Scientist: How does a nanobody grip a largely helical surface where greasy side chains lie among glutamines and charged residues? The target is prefoldin subunit beta from Candidatus Altarchaeota.

Target sequence: MEIPRQLQDKIAQFQEIQNQLQAIALQRQQFILQSRDIENALSELEKFEKGKIYESLGPIMIETTKEKSEKKLKEEKETLDARIKILEKQEKKLNEKLRELGEEIQSSIRGGGGLTAG

Starting nanobody: QVQLVESGGGLVQAGGSLRLSCAASGFTGFILESAWYRQAPGKQRELVAAIFLLGLTKYADFVKGRFTISRGNAKNTVYLQMNSLSVEDTAVYYCATFIYLSSGTTEPYWGQGTQVTVSS

Folding the sequences together gives this model.
């Protein structure tokens, strides 16, 4: 049985959106873990009283201060949290598209009623 | 291999405009985010603007409505329209993309940068 061209296109779109959702969900989870790491670092910095603080810049570490580190980490967390919110909005939009497209696919199958008599 | 090619930088007088372009190629999969960063001498690299898969955008506070990020029809080219430029906007501007990998992680891919110099 051949599936009509319009239905084939809708099924392909549905699959593409599912793949996009998977990718966005993974990126959001990755950012959430990074945001938690920053929060933990800020908590440890709040307790820090004496000693030297170093910032990792990949292959090197550079000495810094508690105040500079706190400012930088707070700014990084703010940016990251804003990105997480944007990803959540995109997930909601893609889920709505999937629901709508799924209903269209189901309607096309039911509206077809059966196979073409060709 | 992923390639990001920036263009559109140069010298411009304060109050002027520039349009940066970044073309991405050499991959299969999904671009989840395209972004512009900038780095002035002696300063840390900072986000300027980002555009996400469904077209949502984020701008740094210092942009103050002067810049617009957008994508071309094929979605593999990202633009940054920069208006009302000031000397403080002088920097190397970098294109970055976040691409979904089969490993389930993403990292940014970076262009080589394009110099923007704003003279008073």
């Amino acid at each position: 049985m051949e599936i009509p061209r319009q239905l084939q296109d809708k099924i392909a779109q549905f699959q593409e959106i599912q793949n996009q959702l998977q990718a966005i969900a993974l990126q959001r989870q990755q950012f959430i873990l990074q945001s938690r790491d920053i929060e933990n670092a800020l908590s440890e910095l709040e307790k820090f009283e004496k000693g030297k603080i170093y910032e990792s810049l990949g292959p090197i570490m550079i000495e810094t201060t508690k105040e500079k580190s706190e400012k930088k980490l707070k700014e990084e967390k703010e940016t990251l949290d804003a990105r997480i919110k944007i990803l959540e909005k995109q997930e909601k939009k893609l889920n709505e598209k999937l629901r709508e497209l799924g209903e269209e696919i189901q309607s096309s199958i039911r509206g077809g009623g059966g196979l073409t008599a060709g | 291999q992923v390639q990001l090619v920036e263009s559109g930088g140069g010298l411009v007088q304060a109050g002027g405009s520039l349009r940066l372009s970044c073309a991405a190629s050499g991959f299969t999969g999904f671009i989840l985010e395209s972004a512009w960063y900038r780095q002035a001498p002696g300063k840390q690299r900072e986000l300027v603007a980002a555009i996400f898969l469904l077209g949502l955008t984020k701008y740094a506070d210092f942009v103050k409505g002067r810049f617009t990020i957008s994508r071309g029809n094929a979605k593999n080219t990202v633009y940054l329209q920069m208006n009302s430029l000031s000397v403080e906007d002088t920097a190397v501007y970098y294109c970055a993309t976040f691409i979904y990998l089969s490993s389930g992680t993403t990292e940014p891919y970076w262009g080589q940068g394009t110099q923007v110099t704003v003279s008073s």

Colleague: It has to cover the hydrophobic patches without stranding their polar neighbours. Every structure and outcome here is computed rather than measured. Numbering is sequential along each chain, without an antibody scheme.

Scientist: What does the first trial, Y100->L + T105->L in the binder's CDR3, do?

Colleague: Predicted affinity is lower than for the start. Y100 rests against target A23, while T105 has no lasting partner. The variant cannot be placed reliably, so its contacts are unknown, and the start remains the running best.

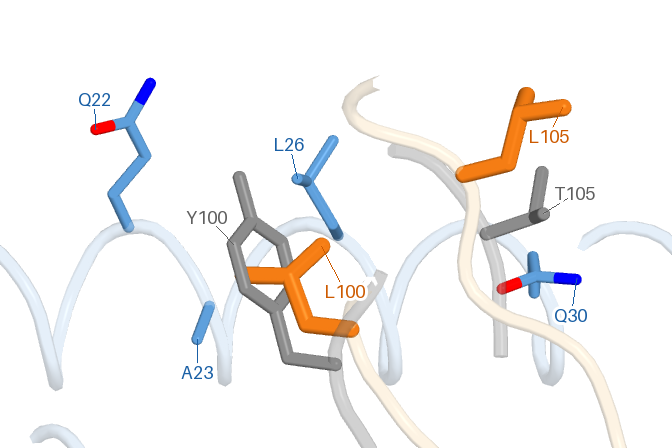
Y100->L + T105->L near target Q22, A23, L26 and Q30, with old side chains gray, new ones orange and target residues blue. These views use one predicted model apiece and draw its polar contacts as dashes; the text goes by what most predictions agree on, which may be fewer bonds.

Scientist: And L53->K + Y100->V?

Colleague: That is expected to reduce affinity. L53, in CDR2, lies against target Q20 and I24, with a backbone hydrogen bond to target Q90. The new arrangement is uncertain, but lysine may suit that greasy isoleucine poorly, and valine may fall short of target A23.

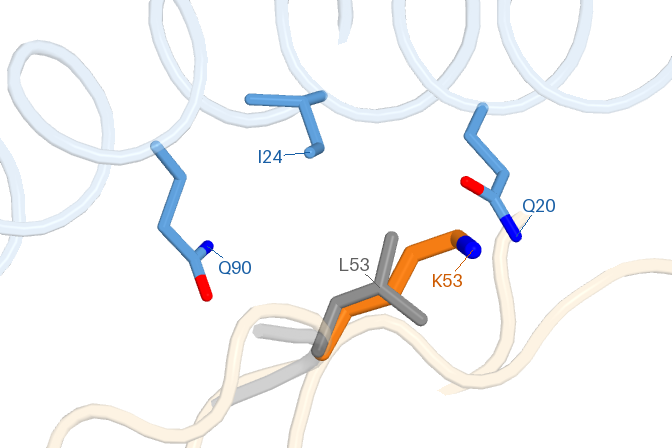
L53->K overlaid on the earlier pose, beside target Q20, I24 and Q90.

Scientist: What about F30->R + F52->V?

Colleague: The modelled interface deteriorates. F30 in CDR1 covers target N19 and Q20, and F52 in CDR2 spans target R83, I86, L87 and Q90. No dependable placement emerges, plausibly because two broad nonpolar faces are gone.

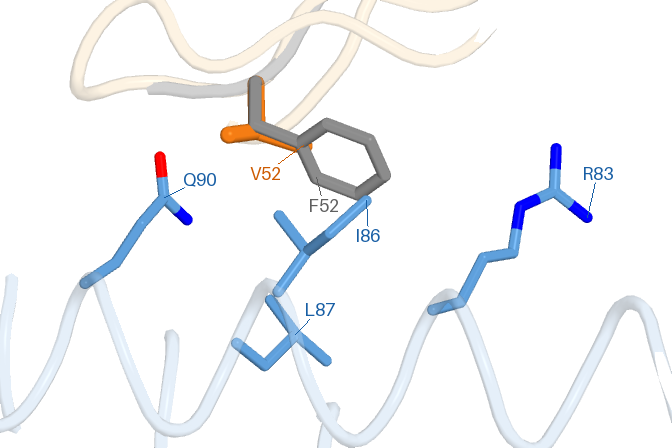
F52->V on the earlier pose, with target R83, I86, L87 and Q90.

Scientist: What is the effect of L54->I + F98->V?

Colleague: It is expected to reduce affinity. L54 in CDR2 nestles among target Q90, K93 and L94, with a backbone hydrogen bond to Q90, and F98 in CDR3 meets target F31. There is no trustworthy model of the variant to explain the loss, and neither mutation can be singled out.

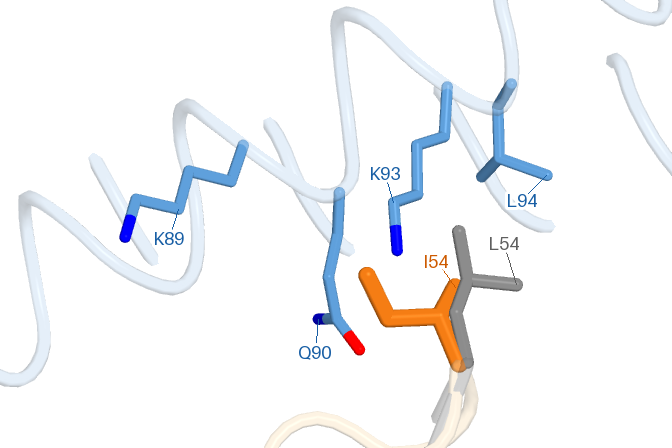
L54->I on the earlier pose, with target K89, Q90, K93 and L94.

Scientist: Suppose the pair is F52->V + Y100->T.

Colleague: Predicted affinity falls. The new contacts are unresolved, but these short, branched side chains probably cannot reach as far as the rings do toward target I86, L87 and A23.

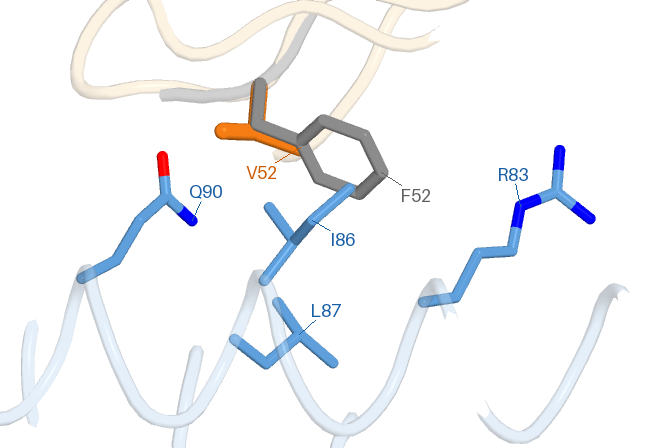
F52->V superimposed on the earlier pose, near target R83, I86, L87 and Q90.

Scientist: How does L53->I + Y100->E fare?

Colleague: Predicted affinity is lower, and the variant has no clear position. Isoleucine is as greasy as leucine but branches closer to the backbone, which might spoil the fit against target Q20 and I24. Glutamate, meanwhile, probably offers little to target A23.

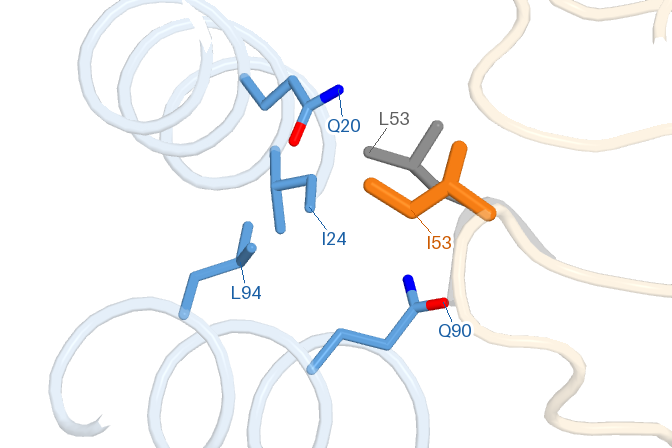
L53->I on the earlier pose, with target Q20, I24, Q90 and L94.

Scientist: What happens with L32->G + L56->M?

Colleague: The modelled interface deteriorates. L32 in CDR1 touches target A23 and Q27, and L56 in CDR2 touches target I86 and K89. Where the replacements sit is unclear, though glycine presumably leaves a gap or loosens its loop.

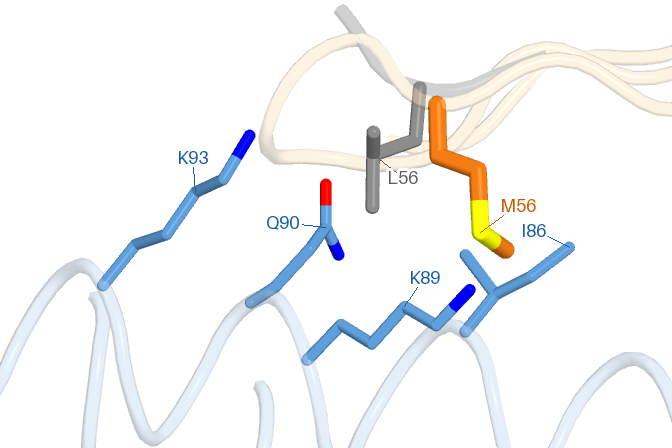
L56->M on the earlier pose, beside target I86, K89, Q90 and K93.

Scientist: How does E33->I + L54->I compare?

Colleague: Predicted affinity is lower than for the start, which is still the running best. Isoleucine cannot replace the salt bridge from E33 in CDR1 to target R83, a likely cost, while L54->I alters the shape beside target L94. The variant's own contacts cannot be assigned.

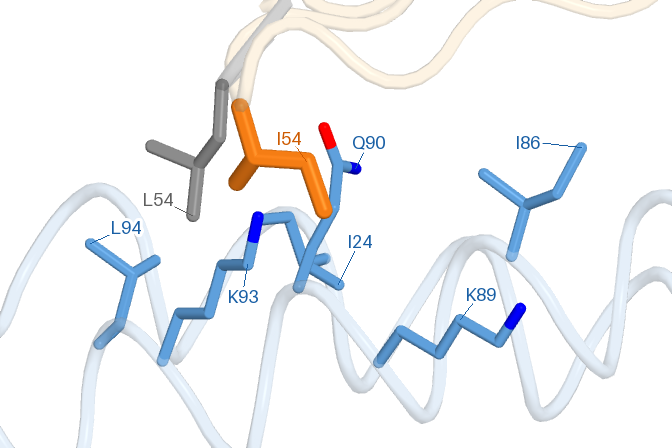
L54->I on the earlier pose, with target residues including Q90, K93 and L94.

Scientist: And L56->D + T106->Q?

Colleague: Predicted affinity rises sharply, and both mutations enter the running best. D56 keeps leucine's contacts with target I86 and K89 and adds a salt bridge to that lysine. T106 in CDR3 only grazes target Q27 and Q30, whereas the longer Q106 settles against target A23. Either change could account for the gain. Elsewhere, binder K58 trades target I86 for T79, binder F52 loses target Q90, and binder D61 comes near the like-charged target E78.

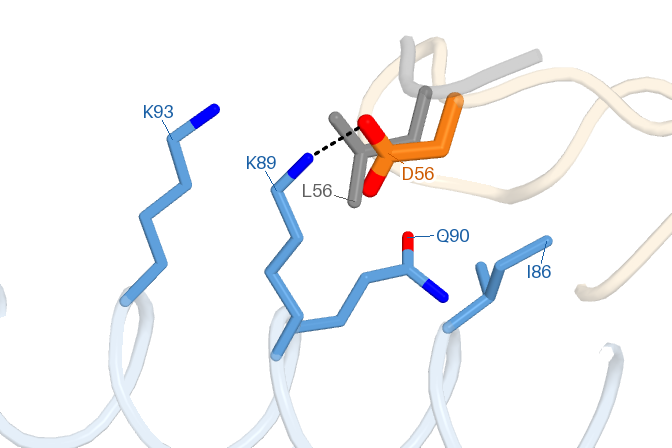
L56->D beside target I86, K89, Q90 and K93.

Scientist: What does L54->I + G55->L do?

Colleague: Predicted affinity falls steeply from the new running best, with no settled placement. G55 only brushes target Q90, but leucine there may distort the CDR2 loop that holds L54 against target Q90, K93 and L94.

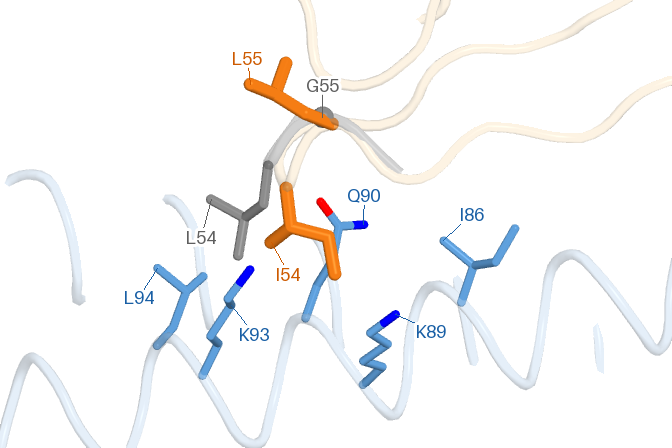
L54->I + G55->L on the earlier pose, near target Q90, K93 and L94.

Scientist: And F30->Y + E33->L?

Colleague: That is expected to reduce affinity greatly. In the running best, F30 covers target N19, Q20 and A23. The new geometry is unknown, but losing the charge at position 33 that pairs with target R83 is again a suspect.

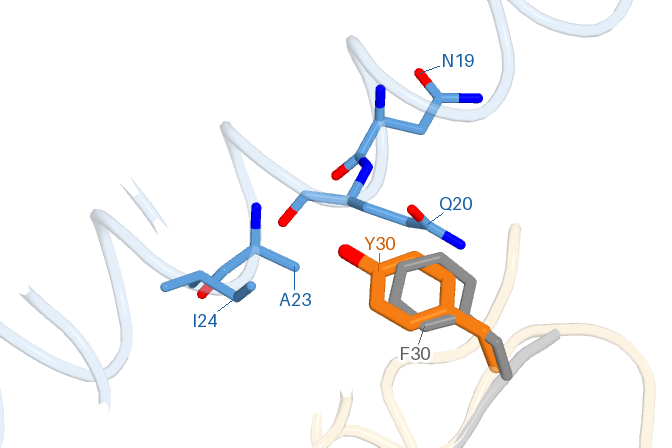
F30->Y on the earlier pose, with target N19, Q20, A23 and I24.

Scientist: How about L53->D + Y100->Q?

Colleague: Predicted affinity is much lower, and no reliable complex emerges. L53 lies against target Q20 and I24, and Y100 against target A23. Both replacements are polar, which probably suits the isoleucine and alanine poorly.

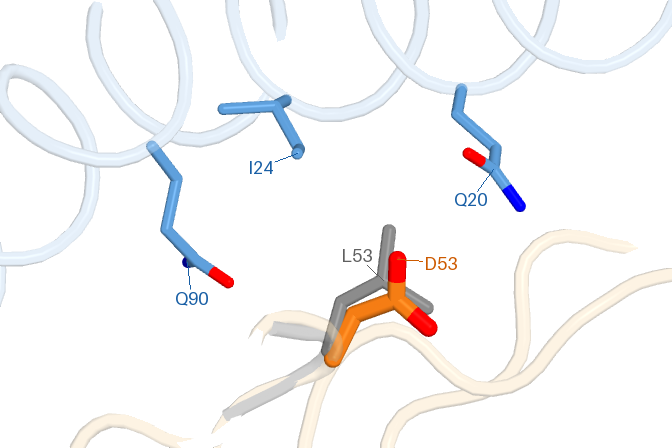
L53->D on the earlier pose, beside target Q20, I24 and Q90.

Scientist: What of F52->L + F98->Y?

Colleague: The modelled interface deteriorates badly. In the running best, F52 lies across target R83, I86 and L87, and F98 meets target Q27. The variant cannot be positioned with confidence, so contacts do not explain so large a loss.

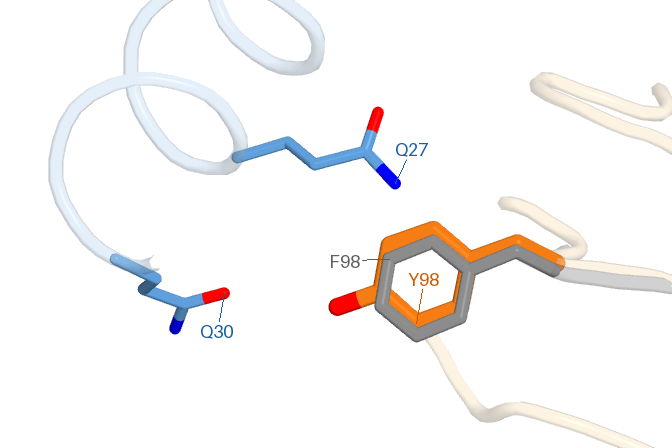
F98->Y on the earlier pose, near target Q27 and Q30.

Scientist: And L32->F + F98->G?

Colleague: Predicted affinity is far higher, and both mutations join the running best. L32 by now touches only target A23; F32 also reaches target Q27, which G98 gives up. Binder L47, in the framework, gains contact with target R83. Removing one ring may make room for the other, though neither mutation is tested alone.

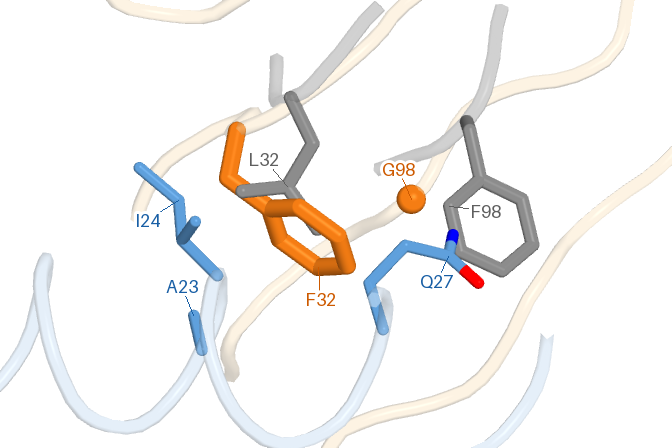
L32->F + F98->G with target A23, I24 and Q27.

Scientist: What comes of E33->Q + L53->Y?

Colleague: Predicted affinity falls a long way, and the placement is uncertain. E33 hydrogen-bonds to target Q27 and pairs with target R83, and glutamine keeps its shape but not its charge. Tyrosine may also fit less well than L53 against target Q20 and I24.

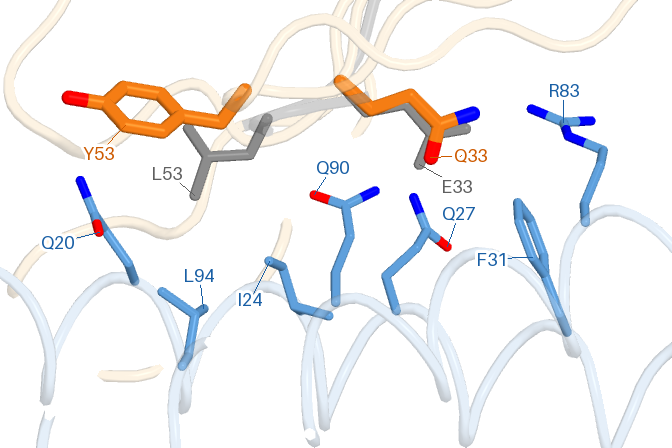
E33->Q + L53->Y on the earlier pose, near target Q20, I24, Q27 and R83.

Scientist: And F30->L + K58->D?

Colleague: This is expected to reduce affinity severely. It removes the ring over target N19, Q20 and A23, and the long CDR2 side chain against target T79 and A82. New contacts are undetermined, but lost reach is a plausible cause.

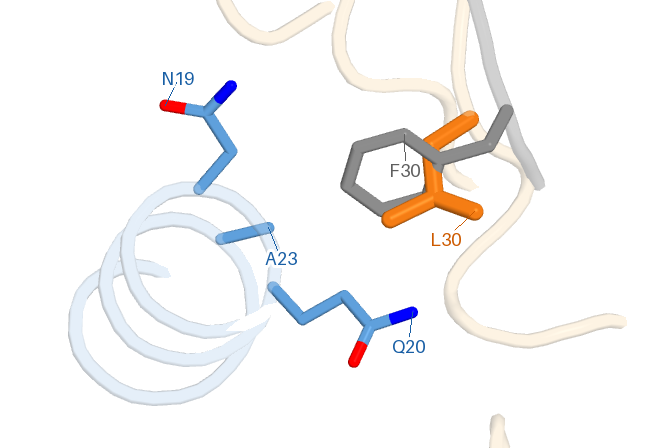
F30->L on the earlier pose, with target N19, Q20 and A23.

Scientist: Which design ranks highest overall?

Colleague: The one carrying L32->F + L56->D + F98->G + T106->Q. Its predicted affinity is far higher than the start's, and its interface is modelled with moderate confidence.

Final nanobody: QVQLVESGGGLVQAGGSLRLSCAASGFTGFIFESAWYRQAPGKQRELVAAIFLLGDTKYADFVKGRFTISRGNAKNTVYLQMNSLSVEDTAVYYCATGIYLSSGTQEPYWGQGTQVTVSS

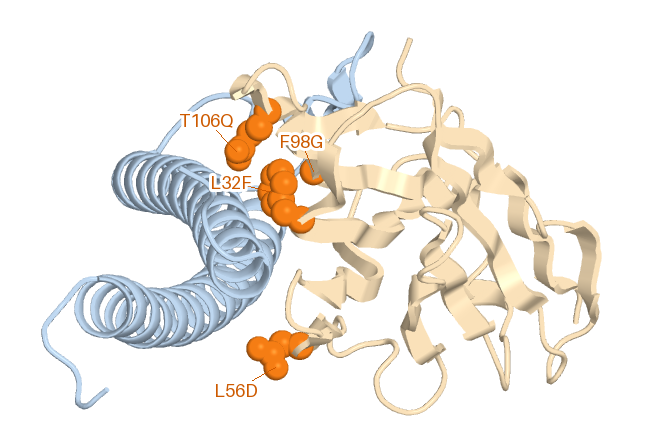
The whole final complex, target pale blue and binder pale orange, with side chains that differ from the start as orange spheres.

Scientist: So what does this target want from a binder?

Colleague: The predictions favor aromatic rings at binder positions 30, 32 and 100 around target A23, with glycine at 98 and glutamine at 106. In CDR2 they favor F52 over target I86 and L87, and leucines at 53 and 54 against target I24 and L94, with backbone hydrogen bonds to target Q90. The binder's acidic E33 and D56 answer target R83 and K89, binder Y37 hydrogen-bonds to that arginine, and binder K58 lies against target T79 and A82. The predictions disfavor variants that neutralize position 33, alter the rings at 30, 52 or 100, or replace those leucines, even with isoleucine. Since the mutations come in pairs, each single-position preference remains an inference.